A binder for this site on a DUF3293 domain-containing protein from Corallococcus faced a mixed chemical problem: nonpolar side chains on the target's strands lay among acidic and basic groups. Covering such a surface means burying hydrocarbon without stranding charges away from water.

Target sequence: MRDARRTTLHAAFKATGYVVRPHPLVGGRKHVLRVDALHPDLDAALAAHGFTTWAFLTAWNPRAHSRPLRTNARLQRRLLTLLEAQGHPSVSAVGVAEDRRWFEESLFVPGLSRDEALRMGHLFDQEAVLWGAVGGAAELVMCREPARS

Starting design, a 72-residue helical minibinder: GFSFFELFEGDDEAQDAAALLFLKYRQAVDDGDSDDADEYLEELQDLLAEMEEDDGDSAEWVQKMKENIAEV

Backbone model:
């Protein structure tokens, strides 16, 4: 049985622009990622640094419920600290939606595996993470589902 | 100048920083957190003033952002 709220969130995530801010690890320029799209300029920059995967993560708004900005900032600092402790570089990012009511500060994490990205989403009670193999399409990975079928 | 994606269309770091500050400002106002709203607005206004001082050609973008601010 499909949860109507989950279907609405899924559609919202697919309508989102995932903005990766300029950084040397992504070729020194901005990238806007979309679910199911290819991103050849990003792929080339990541490959030049030896990365084969990436993730787009946030700790904002656990369980897809809006939280105060201070709460979200604290959660995001914990995500950043955890990534740093595990040796993962990160690039500042933001997820944005057309209706101007939704945005989330985020981190673009080159080199994060799909399983690691999913684990991070679970740890911070996220509904989904965005993940990709370099050269492949960006995949929306739902964190609150059974294993992929 | 009023759509959400127009805020992030360009490849300009200062514009992107201002857009993010604006979104935080608007959310703080919507949340009723006036202290946070005041802080974000002050930081945003300082950045806009720097942008105009550094390059007069930024004036059109800055004016559009000021219009967005005025509507909050």

Every structure and binding outcome here came from computation, not experiment. Each candidate was built from the reference, the best design up to that point, and compared with it.

## Candidate 1: L23D

The binder's L23, in helix 2, rested against target F103. With the reference as the baseline, L23D sharply lowered predicted affinity. No reliable pose emerged, probably because a carboxylate loses its water beside an aromatic ring and gains little in return.

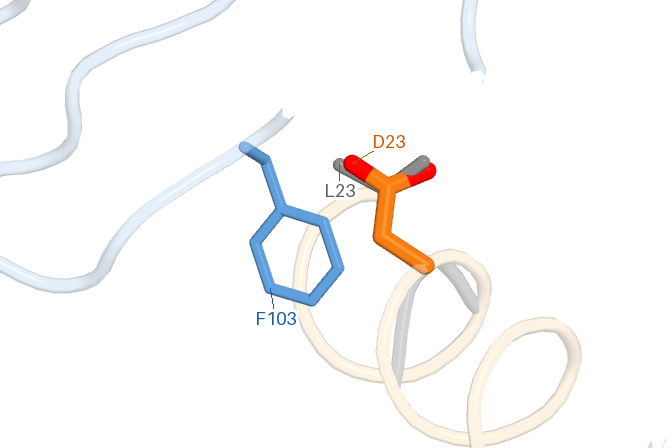
L23D overlaid on the earlier pose near F103, with the old side chain gray, the new one orange and target residues blue. Each close-up shows one of several predicted models, with close polar atoms joined by dashes; some don't hold up in repeat predictions, and the text doesn't count them.

## Candidate 2: F8E

F8, in binder helix 1, covered target V94 and V96, while its backbone hydrogen-bonded to target K30. Incorporating F8E was predicted to reduce affinity greatly. The binder could not be placed with confidence; glutamate was presumably a poor cover for two valines.

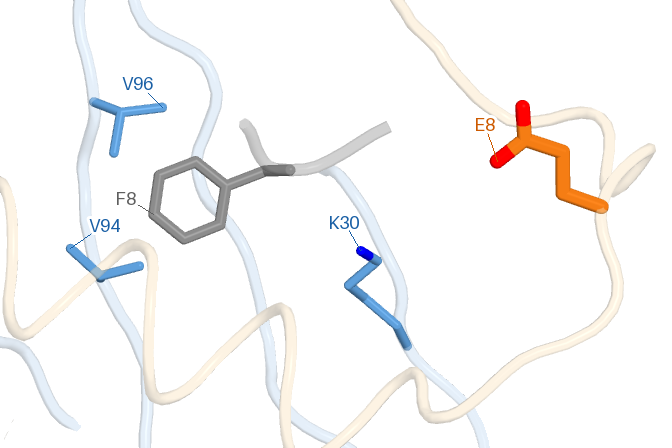
F8E overlaid on the earlier pose near target K30, V94 and V96.

## Candidate 3: Q27M

The binder's Q27, in helix 2, leaned on target L69. The Q27M variant's modelled affinity seemed far lower than the reference's. Its pose was uncertain, and the contacts did not explain why methionine fared poorly beside a leucine.

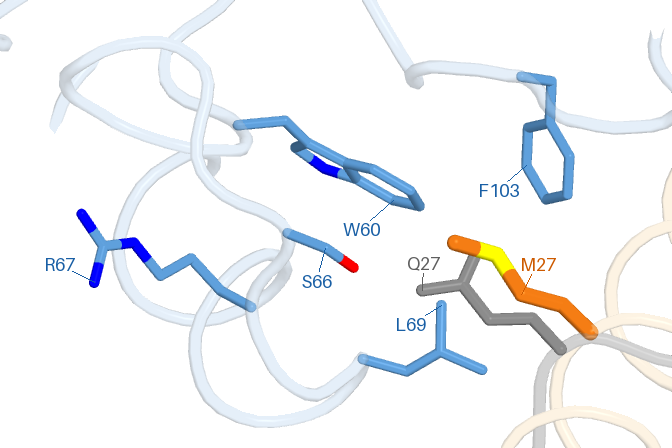
Q27M with target W60, L69 and F103.

## Candidate 4: F5K/Q27F

Binder F5, in helix 1, lay against target R34 and E98, and Q27 met target L69. Against the reference, F5K/Q27F lowered predicted affinity. No dependable pose was found, and either the added charge or the added bulk could have been responsible.

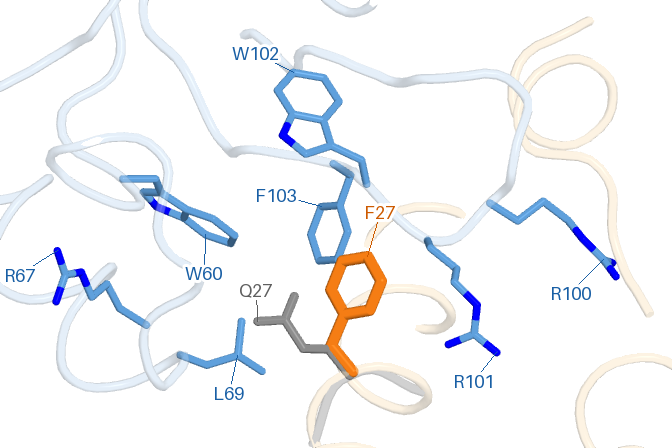
Q27F overlaid on the earlier pose near target W60, L69 and F103.

## Candidate 5: G10S

G10, in a binder loop, made a backbone hydrogen bond to target K30. Incorporating G10S left computed affinity about the same, and glycine stayed. Serine kept that bond, which needed no side chain, although binder F2 lost its backbone bond to target R100.

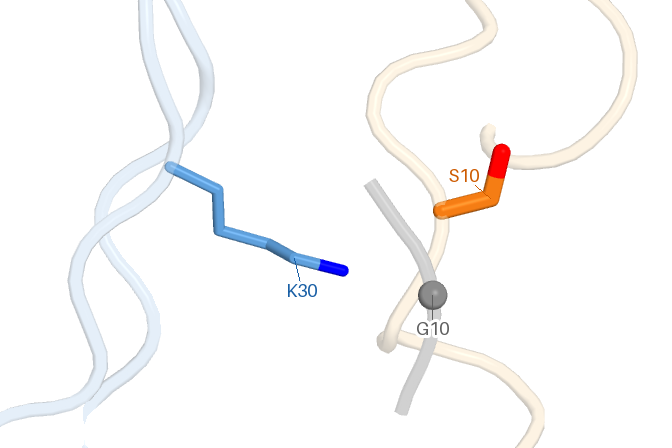
G10S beside target K30.

## Candidate 6: K24M

Binder K24, in helix 2, lay against target F103 and E105 and formed a salt bridge with the latter. The K24M variant's predicted affinity appeared lower than the reference's. Its placement was uncertain. Methionine resembles lysine's hydrocarbon stem, so the missing positive charge was the likely cause.

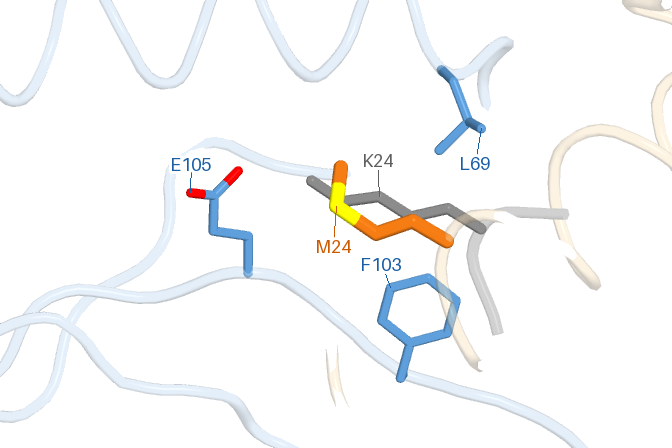
K24M with target L69, F103 and E105.

## Candidate 7: G10Q/Q27Y

The binder's G10 bonded to target K30 through its backbone, and Q27 touched target L69. Relative to the reference, G10Q/Q27Y lowered predicted affinity steeply. It gave no trustworthy pose, and the two substitutions' effects could not be separated.

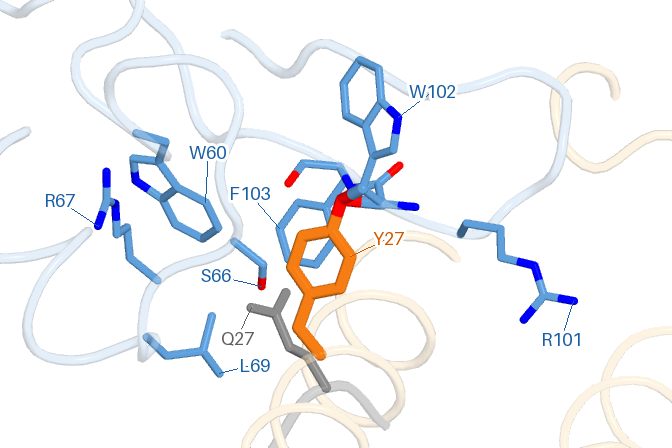
Q27Y with target W60, L69 and F103.

## Candidate 8: F4N

F4, early in binder helix 1, rested on target V96, A97, E98 and R100. Incorporating F4N boosted predicted affinity, making this the new reference. Asparagine hydrogen-bonded to the target backbone at A97, R100 and W102, polar groups that a phenyl ring probably served poorly. Binder R26 and D30 also reached target R101, the latter through a salt bridge, while F2 lost its bond to target R100.

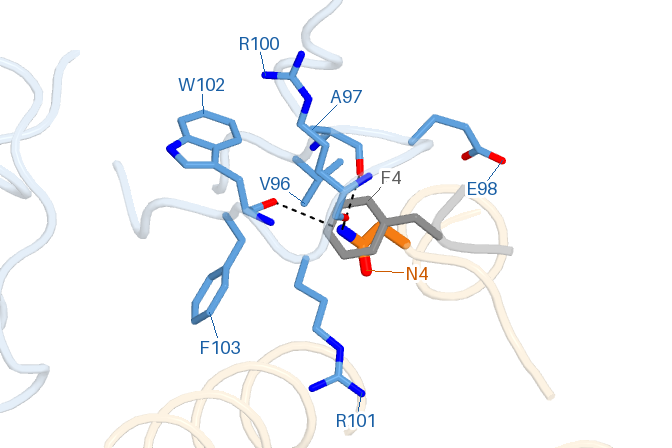
F4N with target A97, R100 and W102.

## Candidate 9: N4D/F5L

Binder N4 held those backbone bonds, while F5 now covered target G17, R34, V96, A97 and E98 and bonded to E98 through its backbone. The N4D/F5L variant's modelled affinity appeared higher, and it became the reference.

D4 only grazed the target, and L5 settled on target G17, V96 and E98. Binder K24 gained packing against target E105, while D36 lost packing against target R70. Leucine may have fitted the strands more neatly, or aspartate suited the nearby arginines, but neither could be credited alone.

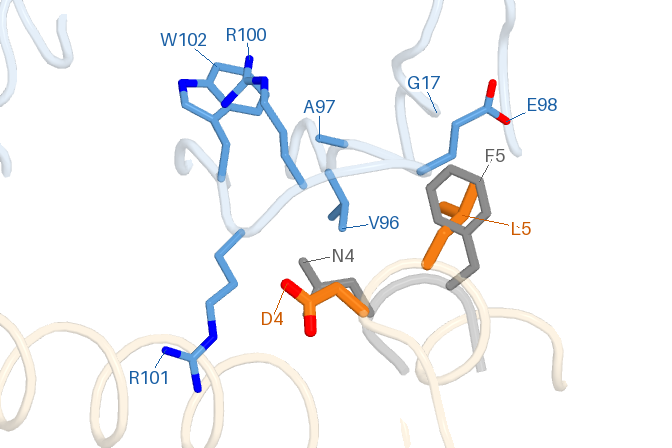
N4D/F5L with target G17, V96, E98 and R100.

## Candidate 10: D4G

Binder D4 brushed target V96, A97 and R100 through W102. With the reference as the baseline, D4G lowered predicted affinity greatly. Glycine scarcely reached target E98 and R100, and binder L20 shifted from target F103 and E105 to V94. Aspartate often stabilizes a helix's first turn, so flexible glycine may have loosened helix 1 and unsettled the wider interface.

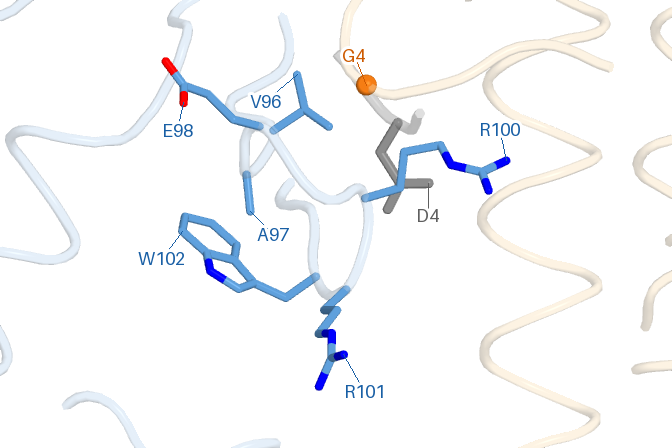
D4G with target E98, R100 and W102.

## Candidate 11: G10T/E13L

Binder G10 bonded to target K30, and E13, in helix 2, lightly touched target R21 and P22. Incorporating G10T/E13L was expected to reduce affinity severely. No credible pose resulted. Branched threonine may have strained the loop, or the acid near R21 may have been missed.

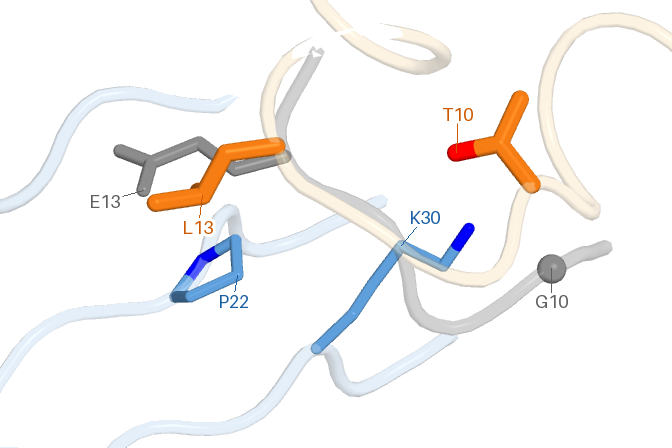
G10T/E13L overlaid on the earlier pose near target P22 and K30.

## Candidate 12: L5K

The binder's L5 sat on target G17, V96 and E98. The L5K variant's computed affinity seemed much lower than the reference's. Lysine kept only the E98 contact, suggesting that nonpolar coverage mattered more here than an opposite charge.

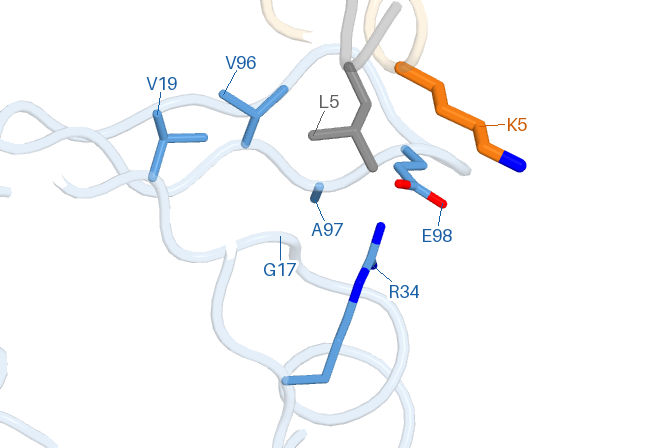
L5K with target G17, V96 and E98.

## Candidate 13: L5G

L5G removed the binder side chain covering target G17, V96 and E98. Against the reference, it lowered predicted affinity sharply. Glycine made no lasting target contact, probably leaving the patch bare and the helix less stable.

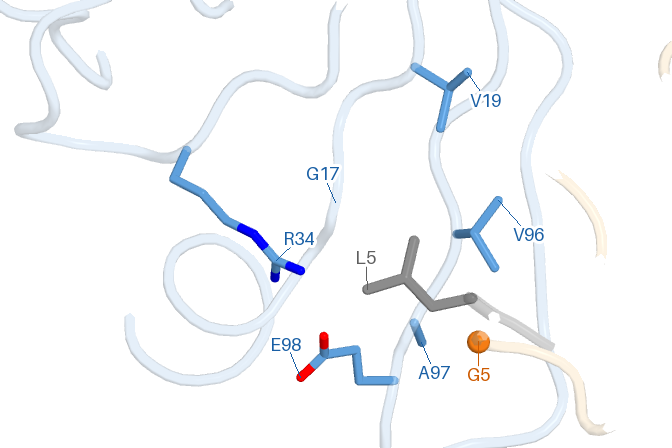
L5G with target G17, V96 and E98.

## Candidate 14: L5E/D35Q

Binder L5 covered that same patch, whereas D35, in helix 3, had no persistent target contact. Incorporating L5E/D35Q greatly reduced modelled affinity. E5 formed a salt bridge with target R34, but lay against the like-charged E98 and no longer covered G17 or V96. Q35 stayed clear of the target, making position 5 the likelier cause, though this was not isolated.

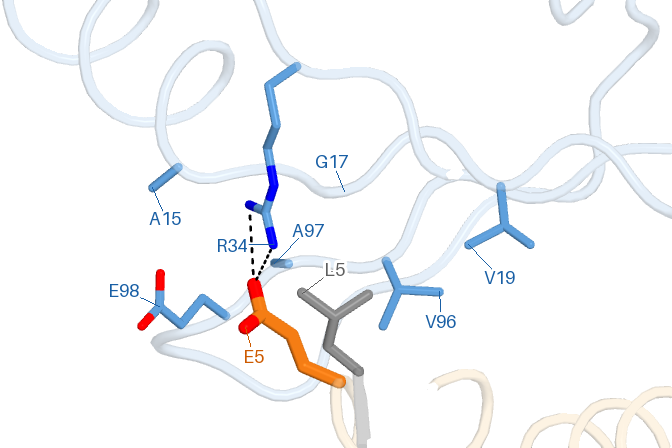
L5E with target R34, V96 and E98.

## Candidate 15: Q27Y

Q27Y, now tried alone, replaced the binder glutamine resting on target L69. The variant's predicted affinity appeared far below the reference's. Tyrosine hydrogen-bonded to target S66 and the R67 backbone and lay against L69 and F103, and binder D4 gained a salt bridge to target R100. However, binder L20 lost target F103 and E105. The ring may have displaced helix 2, a reminder that added contacts can carry a cost elsewhere.

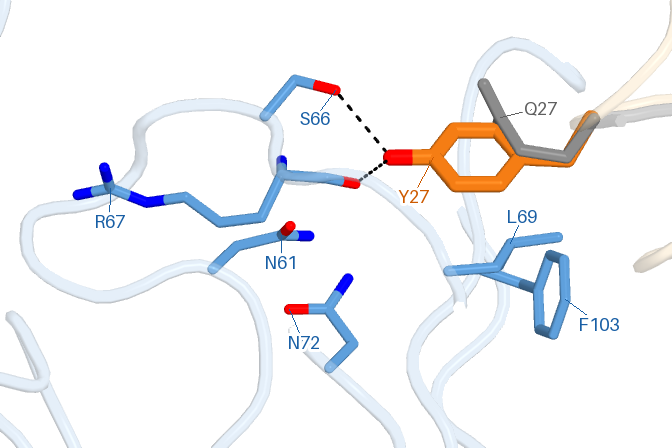
Q27Y with target S66, R67, L69 and F103.

## Candidate 16: E9Q

The binder's loop residue E9 made only glancing contact with target K30. E9Q kept predicted affinity near baseline, and the reference was retained. Glutamine touched K30 just as lightly, suggesting that this charge contributed little.

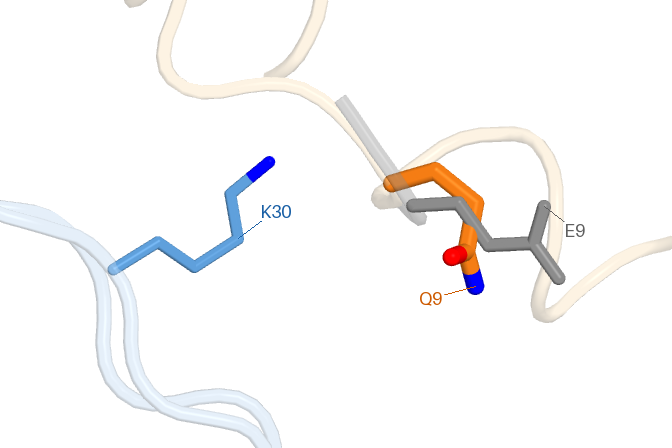
E9Q beside target K30.

## Candidate 17: A17D

Binder A17, in helix 2, hardly reached target R21. Incorporating A17D was predicted to boost affinity, and it became the reference. Aspartate formed a salt bridge with R21, plausibly supplying the reach and charge that alanine lacked. Binder D4 also gained a hydrogen bond to the backbone of target W102.

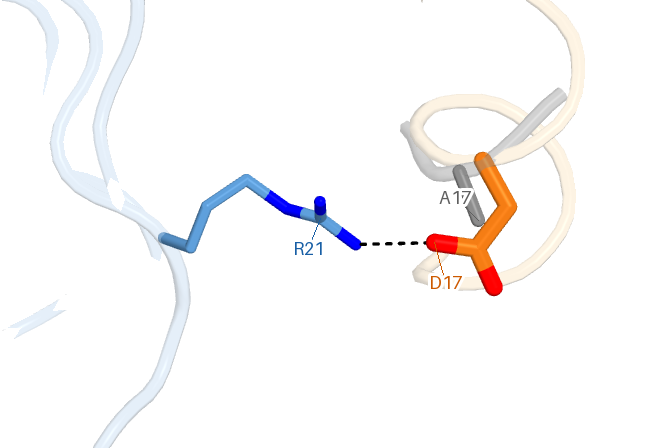
A17D beside target R21.

## Candidate 18: D35E

Binder D35 had no stable partner on the target. The D35E variant's computed affinity seemed about equal to the reference's, so it was not adopted. Glutamate preserved the charge and likewise stayed off the interface.

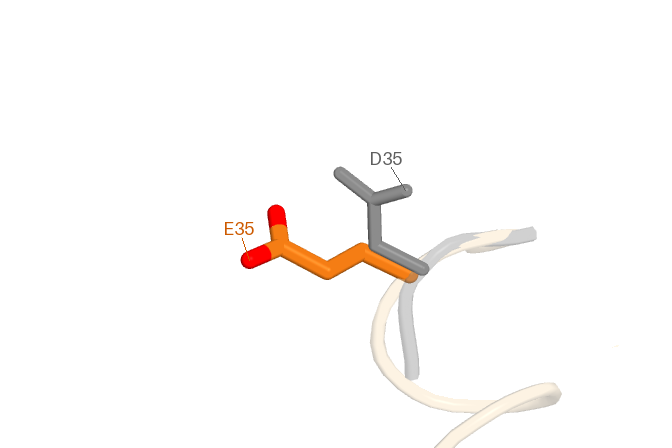
D35E, with no target residue close enough to be drawn.

## Candidate 19: K24D

Binder K24 still lay on target F103 and paired with E105. With the reference as the baseline, K24D lowered predicted affinity drastically. No convincing pose was obtained. Aspartate presumably lost both the packing and the salt bridge while facing E105 with a like charge, consistent with the milder setback for neutral methionine.

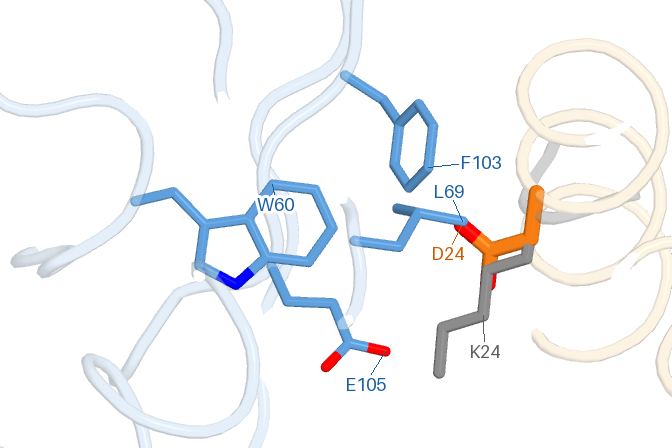
K24D overlaid on the earlier pose near target F103 and E105.

## What the predictions favored

The best design was candidate 17, which differed from the start by F4D/F5L/A17D. It ranked far above the starting design in predicted binding and had a confidently modelled interface.

Final design: GFSDLELFEGDDEAQDDAALLFLKYRQAVDDGDSDDADEYLEELQDLLAEMEEDDGDSAEWVQKMKENIAEV

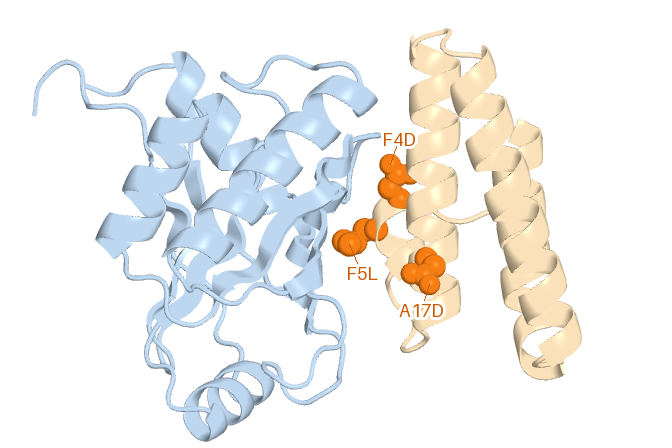
The final complex, with the target pale blue, the binder pale orange and side chains that differ from the start as orange spheres.

The predictions favored nonpolar side chains over the target's strands: binder L5 on G17 and V96, F8 on V19, V94 and V96, and L23 on F103. Binder L20 also covered target V94, but was never varied. Position 4 favored a short polar side chain, asparagine or aspartate, able to bond to the target backbone around W102.

Around that core, the models favored complementary charges: binder D17 against target R21, and K24 against target E105. Binder D16 and D36 paired with target K30 and R70, though neither was tested. Glutamine remained the preferred residue at binder position 27, beside target L69, while E9Q, G10S and D35E made little difference.

The predictions argued against charges at binder positions 5, 8 and 23, glycine at 4 or 5, loss of the positive charge at 24, and methionine or aromatic rings at 27.